# Antibody substitutions against a Chitinophaga DUF4878 protein

The target is a DUF4878 domain-containing protein from Chitinophaga, possibly just one domain of it.

Target sequence: MKYLILFCFTLLVTNCDAQTSPVNVVKEYLSAIDSFDYVKAKKLLILNDNNLKSLQNIKKASDSMTPSKRAKYLSNKKVYHFKEEKVSAETAKIIATNNQGDFTVAIVFNLKKVGNKWLINDYTSDI

Starting antibody Fv: VH: EVQLQQSGAELVRPGASVKLSCTASGFTSPPYSFHWVKQRPEQGLEWIGRINILIREIRYAPKFQDKATITADTSSNTAYLQLSSLTSEDTAVYYCTRLFLHSFILRSYWGQGTTLTVSS VL: DIQMTQTTSSLSASLGDRVTISCRASQDIDSDLNWYQQKPDGTVKLLIYYASNLQSGVPSRFSGSGSGTDYSLTISNLEQEDIATYFCQQYYNLPLTFGGGTKVEIK

Here is the predicted structure of the unmutated complex.
């Protein structure tokens, strides 16, 4: 009980405070997308037309996967490296990088602070 | 408006080198990569390579590894394609492109193309 | 390298016809496939991404389908402005590769 309560406080603080740090919002968004958790992913976005269309497209893609492709995607753990390119009181730019096949994928996230929460405004990934 | 403006047509002799340019303008959430594509009437479209100025990575198709050199100037938002030891096989239209995901919505922009003619 | 094959190099059809263009990849590309239209003047436009997603501003008569290695582009009601060459392109792995193109002409 004592270790469980202490461990839960550590985990709850991390999870509950995810949106107070722009880098943690990006980490949780990528984790949610990579695990097909679009309810959680949606909560980390500013709900603008582009972000809503983005989630529709991502969900459409995941819904078209066979069970074997979905299982393979879930078993392929992605390792992201994060850089805070620019962080101010109200805006943030976070760069996430990951090796994918024979090249590096870089994703640039732009975030805004809305109330006490950081939310993703948009992001760009080059092919 | 969003544009990729390429340099003008080139007429060059075999054995020479040429440097083609592509200047980007009008991007509000700019990507960091430029791609170069070669088109000949009978060989279709061939990807030459990509420069990613964010992660400072340049990748070439194996066929172009010893033919092409891709560079960029971030201050002028311009990418360059240098082709060396020119032969008649280098006679083609060359396109610069940007291919990127903006919030998982794919965006693709192509320059107008630059005609290169290698003639003796 | 992933080879992209469009077996039909040209086709002729009448206005209003349904036209289907095929593209095959040499391996599974996980629907990382674009369809491009190249007009006779050389201008290139993205029509379809991720095999089936219609790009904004593209007429709804264009559609894409397929998965794995087999993909197709369909024009449900051919119009005069659809005279062009259509290319598939995979973006699953580098090098990026294109199909050989399919030229569409109106009878």
């Amino acid at each position: 009980m004592k270790y469980l309560i202490l461990f839960c406080f550590t985990l709850l603080v991390t999870n509950c405070d995810a949106q107070t740090s722009p880098v943690n919002v990006v980490k949780e968004y990528l984790s949610a997308i990579d695990s097909f958790d679009y309810v959680k992913a949606k909560k980390l976005l500013i709900l603008n037309d582009n972000n809503l269309k983005s989630l529709q497209n991502i969900k459409k893609a995941s819904d078209s996967m066979t069970p074997s492709k979905r299982a393979k995607y879930l078993s392929n753990k992605k390792v992201y490296h994060f850089k805070e390119e620019k962080v101010s009181a109200e805006t943030a730019k976070i760069i996430a990088t990951n090796n994918q096949g024979d090249f590096t994928v870089a994703i640039v996230f732009n975030l805004k602070k809305v109330g006490n929460k950081w939310l993703i405004n948009d992001y760009t990934s080059d092919i | 408006e969003v544009q990729l403006q390429q340099s003008g047509a080139e007429l060059v002799r075999p054995g020479a080198s040429v440097k083609l340019s592509c200047t980007a303008s009008g991007f509000t959430s700019p990507p960091y990569s430029f791609h170069w594509v070669k088109q000949r009437p009978e060989q279709g479209l061939e990807w030459i390579g990509r420069i990613n100025i964010l992660i400072r990575e340049i990748r070439y198709a194996p066929k172009f590894q010893d033919k092409a050199t891709i560079t960029a100037d971030t201050s002028s938002n311009t990418a360059y394609l240098q082709l060396s030891s020119l032969t008649s096989e280098d006679t083609a239209v060359y396109y610069c492109t940007r291919l990127f995901l903006h919030s998982f919505i794919l965006r693709s922009y192509w320059g107008q193309g630059t005609t290169l003619t290698v003639s003796s | 390298d992933i080879q992209m094959t469009q077996t039909t190099s040209s086709l002729s059809a009448s206005l209003g016809d349904r036209v289907t263009i095929s593209c095959r990849a040499s391996q599974d590309i996980d629907s990382d496939l674009n369809w491009y239209q190249q007009k006779p003047d050389g201008t290139v436009k993205l029509l379809i991404y991720y095999a089936s997603n219609l790009q904004s501003g593209v007429p709804s008569r264009f559609s894409g389908s397929g998965s794995g290695t087999d993909y197709s582009l369909t024009i449900s009601n051919l119009e005069q402005e659809d005279i062009a060459t259509y290319f598939c392109q995979q973006y699953y792995n580098l090098p990026l590769t294109f199909g050989g193109g399919t030229k569409v002409e109106i009878k």

Structures and binding effects here are computed, reflecting how a structure prediction model rates each interface, and none is measured. Numbering runs sequentially along each chain. Antibody residues are marked heavy or light; unmarked residues belong to the target.

Initially, the heavy CDR-H3 loop pairs its backbone with the target's final stretch, Y123 to I127. Heavy Y32 and S33 hold D126, while light D28 and D30 form salt bridges with K69. The starting design is the first lead.

## Heavy F104P

What does proline do in CDR-H3?

Prediction: Binding improves, and this variant becomes the current lead. Phenylalanine rested against I58; proline instead meets N50, K53 and S54 along the helix. Its rigid ring may steady the loop.

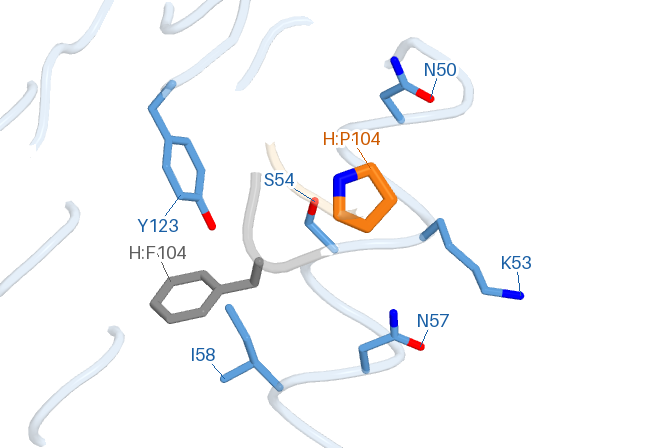
Heavy F104P near N50, K53, S54 and I58, with the old side chain gray, the new one orange and target residues blue. These views use one predicted model apiece and draw its polar contacts as dashes; a bond that most other predictions lack is treated as absent in the text.

## Heavy L54N + light Y91D + light Y92M

How do these CDR-H2 and CDR-L3 substitutions fare?

Prediction: The variant scores far below the current lead. Heavy N54 and light D91 only graze I95 and I127, where their predecessors packed, and light M92 loses a faint contact with F103. Polar groups probably suit these hydrophobic spots poorly.

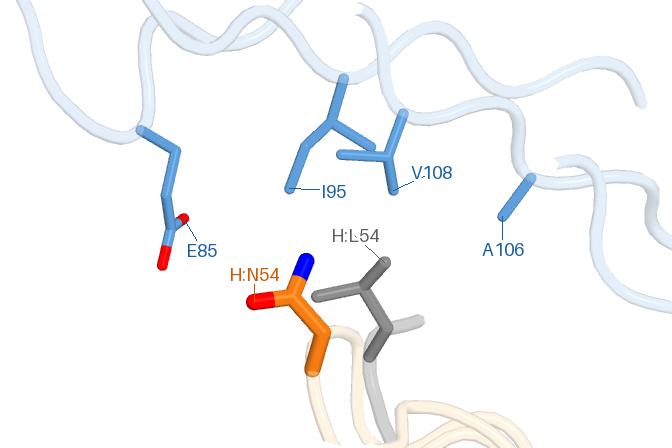
Heavy L54N beside E85, I95, A106 and V108.

## Heavy L101I

Does side-chain branching matter here in CDR-H3?

Prediction: Binding is essentially unchanged, so the lead stays. Isoleucine adds packing on I127 and keeps the backbone hydrogen bond to S125, which needs no particular side chain.

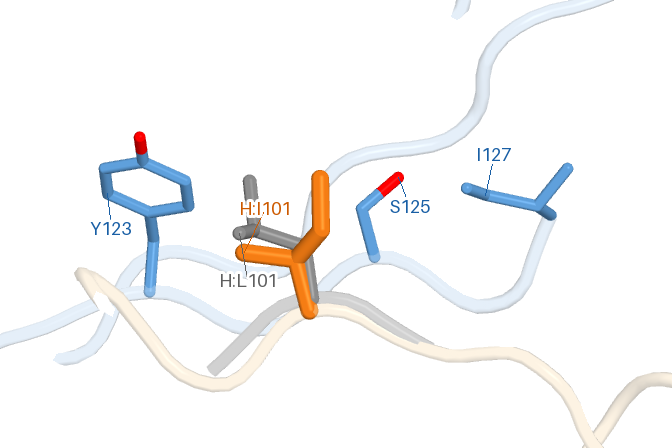
Heavy L101I beside Y123, S125 and I127.

## Heavy H102I + light L94P

What follows from altering both CDR3 loops?

Prediction: Binding is reduced. Light P94 retains F103 and adds D102, but heavy I102 gives up histidine's hydrogen bond to D122 and its packing on T124. That loss may explain the decline.

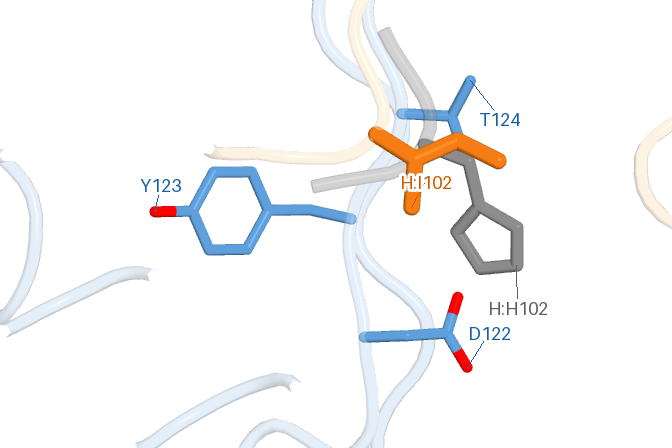
Heavy H102I beside D122, Y123 and T124.

## Heavy Y32S + heavy S103V + light L94K

How does changing CDR-H1 and both CDR3 loops play out?

Prediction: This variant is less likely to bind. Heavy S32 hydrogen-bonds to D126 but abandons A106 and V108. Heavy V103 keeps its backbone pairing with Y123 while losing serine's side-chain hydrogen bonds, and light K94 only brushes F103. Any of these could contribute.

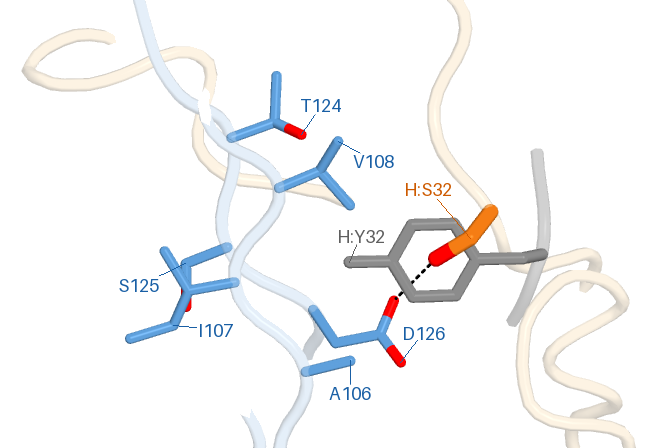
Heavy Y32S beside A106, V108 and D126.

## Heavy S103G

What happens with glycine in CDR-H3?

Prediction: The effect is strongly negative. The hydrogen bonds to S54 and Y123 vanish, backbone pairing included, and the antibody shifts, leaving glycine loosely near I33 and Y73. Losing the hydroxyl while adding flexibility plausibly unseats the loop.

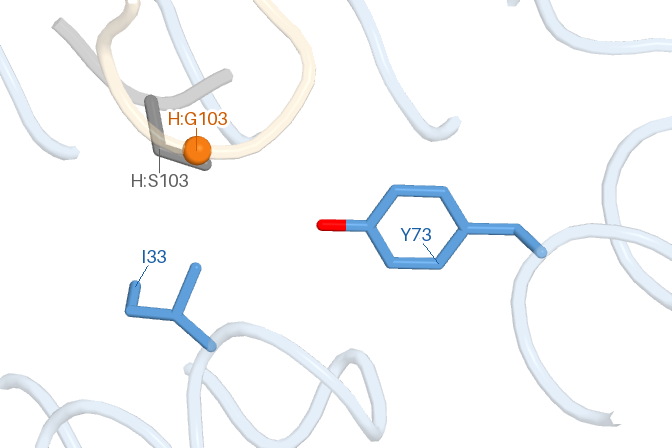
Heavy S103G near I33 and Y73, with the old binder overlaid on the new pose.

## Heavy Y32G + heavy S33Y + heavy L54I

What if tyrosine moves along CDR-H1 while CDR-H2 also changes?

Prediction: Binding weakens sharply. Heavy Y33 packs against T104, D126 and I127, but heavy G32 keeps only a backbone bond to D126, and heavy I54 leaves I95. The antibody repositions and heavy S103 unpairs from Y123, perhaps to accommodate the relocated ring.

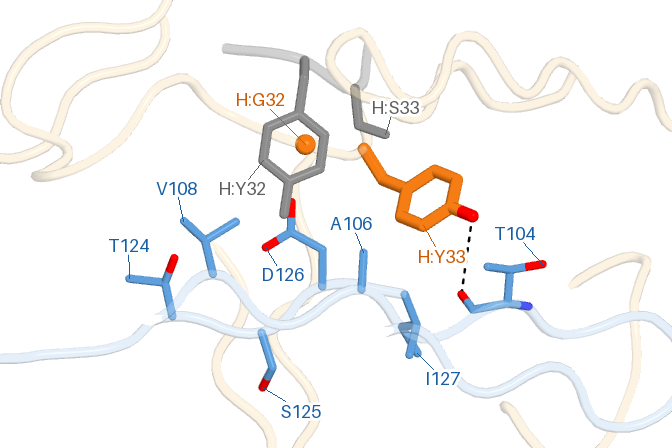
Heavy Y32G + S33Y beside T104, A106, V108, D126 and I127.

## Heavy S33A + heavy L101R + light D30L

How do these CDR-H1, CDR-H3 and CDR-L1 substitutions combine?

Prediction: The variant is much less likely to bind. Heavy A33 loses serine's hydrogen bond to I127, light L30 forfeits the K69 salt bridge, and the pose changes. Heavy R101 still pairs with S125, so the lost polar contacts look the likelier cause.

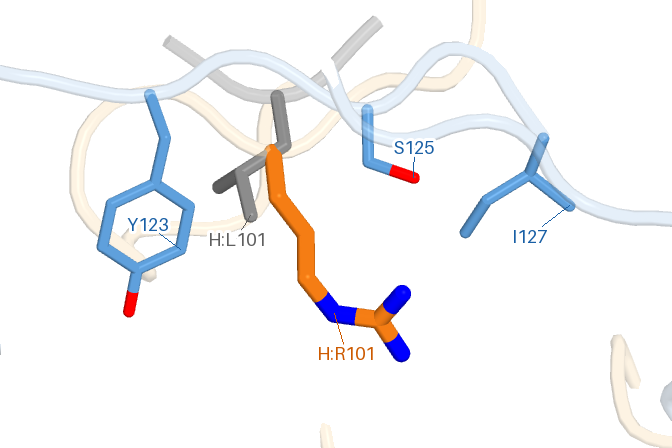
Heavy L101R beside Y123, S125 and I127.

## Heavy R50H + heavy L101R + heavy L106M

How does the same arginine fare with different partners?

Prediction: The variant scores level with the current lead, which stays. Despite a shifted pose, heavy R101 keeps the S125 pairing and reaches Q100 and I127. Heavy positions 50 and 106 make only glancing contact before and after. Arginine appears tolerable at heavy 101.

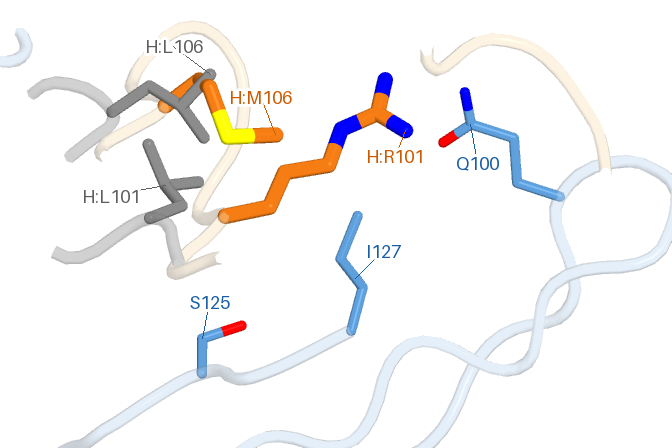
Heavy L101R + L106M near Q100, S125 and I127, with the old binder overlaid on the new pose.

## Heavy S29H + light S52D + light L96F

What comes of larger side chains in CDR-H1, CDR-L2 and CDR-L3?

Prediction: Binding strengthens, making this the current lead. Three previously marginal positions engage as the pose shifts. Heavy H29 hydrogen-bonds to D122 and packs on T124, light D52 forms a salt bridge with K69, and light F96 covers F103 and I127. Each suits its partners chemically, but none can be credited alone.

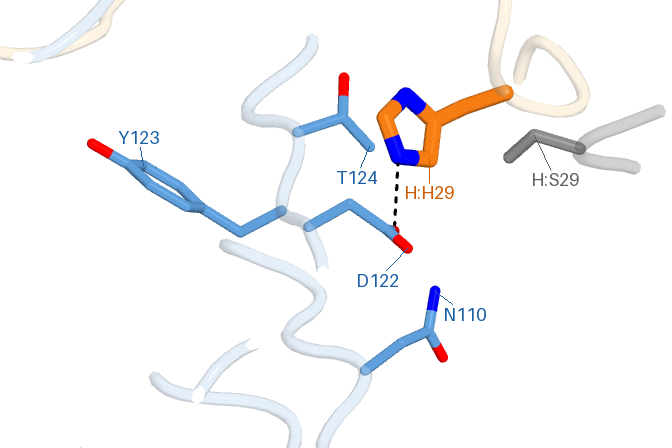
Heavy S29H beside D122, Y123 and T124.

## Heavy Y32I + light S31D

What is the effect of changing both CDR1 loops?

Prediction: The effect is positive, and both substitutions enter the current lead. Light S31 only skimmed K69, whereas aspartate forms salt bridges with K69 and K72. Heavy I32 sheds tyrosine's side-chain hydrogen bonds and V108 contact but still holds D126. Charge pairing may drive the gain, though it is not isolated.

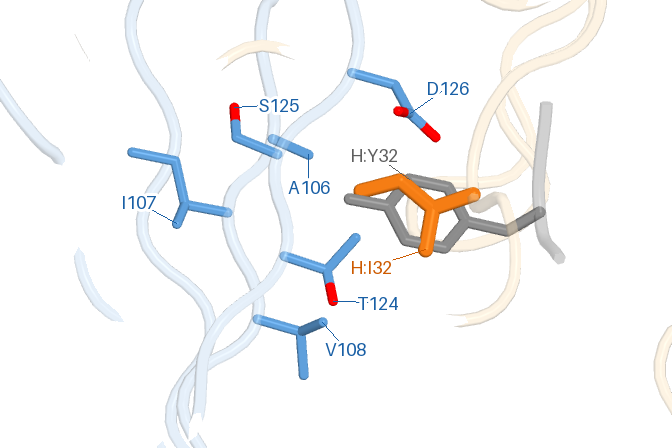
Heavy Y32I beside A106, V108, T124 and D126.

## Heavy S103L

How does leucine compare with serine in CDR-H3?

Prediction: Leucine weakens binding. In the current lead, serine hydrogen-bonds to Y73 and K78; leucine brushes these and neighbors such as I33 and I107 without settling. Together with the valine and glycine variants, this suggests a need for a small polar group.

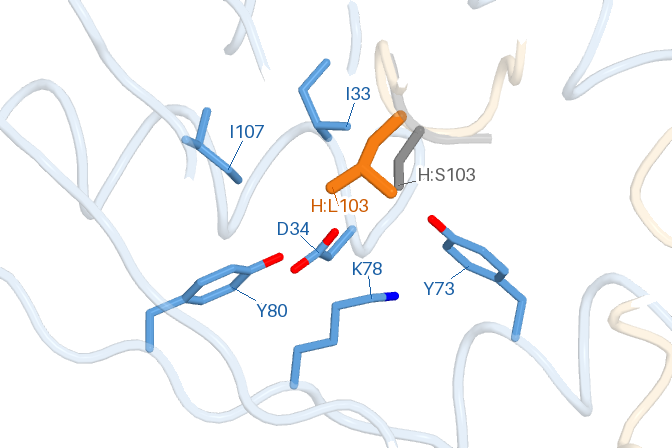
Heavy S103L among I33, Y73, K78 and I107.

## Light D31E + light N93S

What do a longer acid in CDR-L1 and a smaller CDR-L3 residue do?

Prediction: Binding holds steady, and the lead is retained. Light E31 keeps the K72 salt bridge but loses K69, while light S93 loosens its contact with D102. Either acid seems adequate near these lysines.

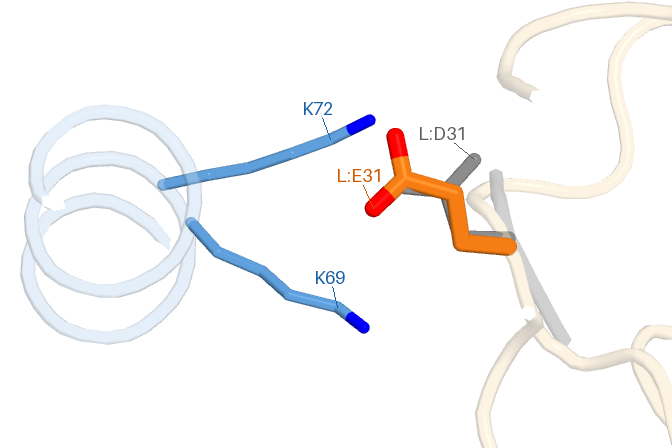
Light D31E beside K69 and K72.

## Heavy I105V + light N93S

What happens when both CDR3 loops are trimmed?

Prediction: The variant scores about the same and is not carried forward. Heavy V105 loses A61 but still rests on N57 and I58. Light S93 again eases away from D102, suggesting that contact matters little.

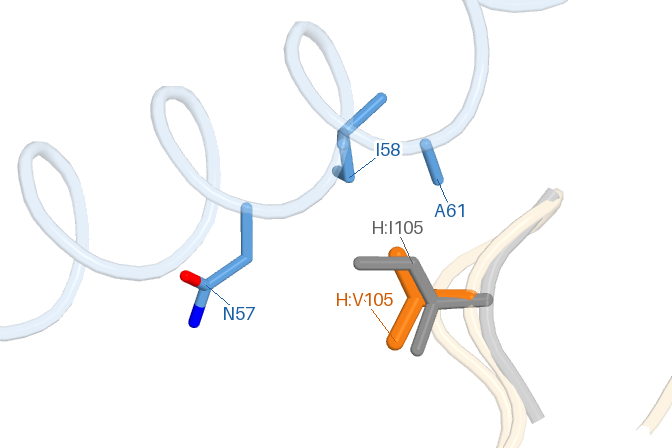
Heavy I105V beside N57, I58 and A61.

## Heavy P31G + heavy I32L + light F96P

What if CDR-H1 loses a proline and CDR-L3 gains one, alongside an isoleucine-to-leucine swap?

Prediction: Binding drops steeply. Heavy G31 drifts off D126, and heavy L32 keeps its backbone bond there but stops packing. Light P96 leaves I127 and only grazes F103. Lost hydrophobic cover and a more flexible CDR-H1 may both contribute.

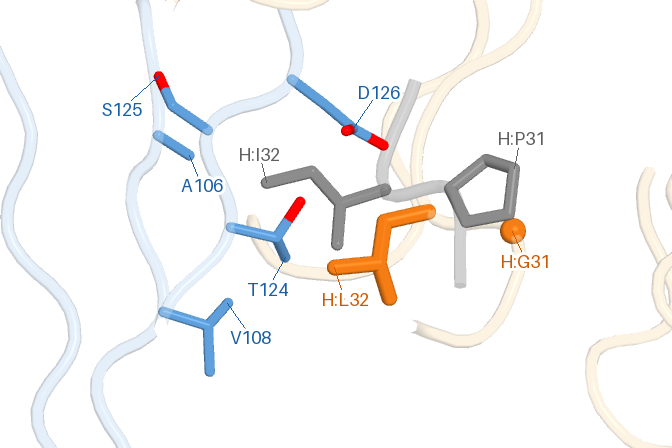
Heavy I32L + P31G near V108, T124 and D126.

## Light Y49N

Does this framework position matter?

Prediction: The variant scores below the current lead. Tyrosine touched A61 only lightly, and asparagine makes no lasting contact, which hardly explains the decline. The ring may support neighboring loops, since heavy R50 also loses T104 and I127.

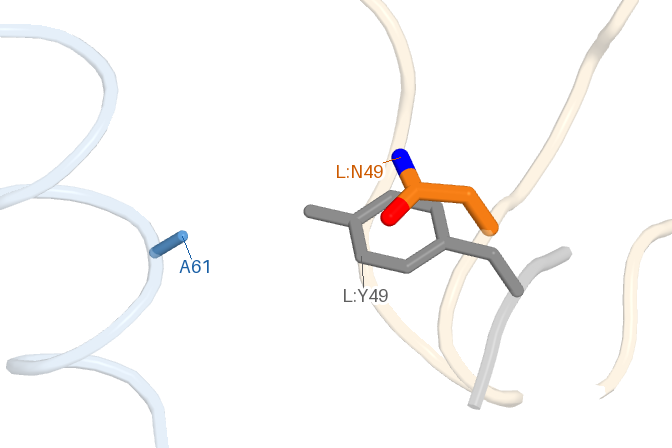
Light Y49N near A61.

## Heavy F100L + heavy I105L + heavy R107Q

How does CDR-H3 respond to these substitutions together?

Prediction: The effect is negative. Heavy L100 gains packing on D126, heavy L105 preserves the helix contacts, and heavy Q107 loses only a faint touch on N57. These contacts offer little explanation, although heavy H102 also loses its hydrogen bond to Y123.

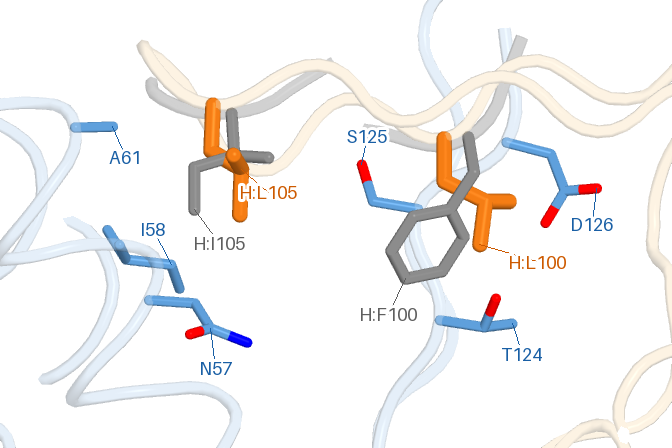
Heavy I105L + F100L beside N57, I58, A61 and D126.

## The final design

The best design combines heavy S29H + Y32I + F104P with light S31D + S52D + L96F. It scores far above the start, with a confidently predicted interface.

Final sequence: VH: EVQLQQSGAELVRPGASVKLSCTASGFTHPPISFHWVKQRPEQGLEWIGRINILIREIRYAPKFQDKATITADTSSNTAYLQLSSLTSEDTAVYYCTRLFLHSPILRSYWGQGTTLTVSS VL: DIQMTQTTSSLSASLGDRVTISCRASQDIDDDLNWYQQKPDGTVKLLIYYADNLQSGVPSRFSGSGSGTDYSLTISNLEQEDIATYFCQQYYNLPFTFGGGTKVEIK

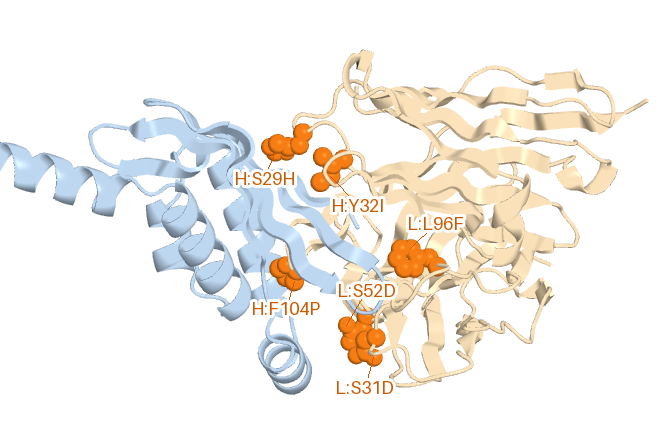
The final complex, with the target pale blue, the binder pale orange and side chains differing from the start as orange spheres.

## What this target wants

The predictions favor a binder that grips the target's final stretch through its backbone: heavy L99 with I127, heavy L101 with S125, and heavy I32 and S33 with D126. Heavy R98 adds a salt bridge to D126, and heavy H29 rests on T124. Within CDR-H3, they favor proline at heavy 104, a small hydrogen-bonding serine at heavy 103 and, less certainly, histidine at heavy 102.

Hydrophobic side chains suit the surrounding surface: heavy L54 on I95, A106 and V108, light Y91 on I127, and light L94 and F96 on F103. Acids at light 30, 31 and 52 complement K69 and K72.

Heavy 101, heavy 105 and light 93 appear to have some latitude. The predictions argue against glycine or hydrophobic residues at heavy 103, and against asparagine at light 49. Putting polar residues on the hydrophobic patches, removing the light D30 charge or placing glycine in CDR-H1 also looks unfavorable, though those changes appear only in combinations.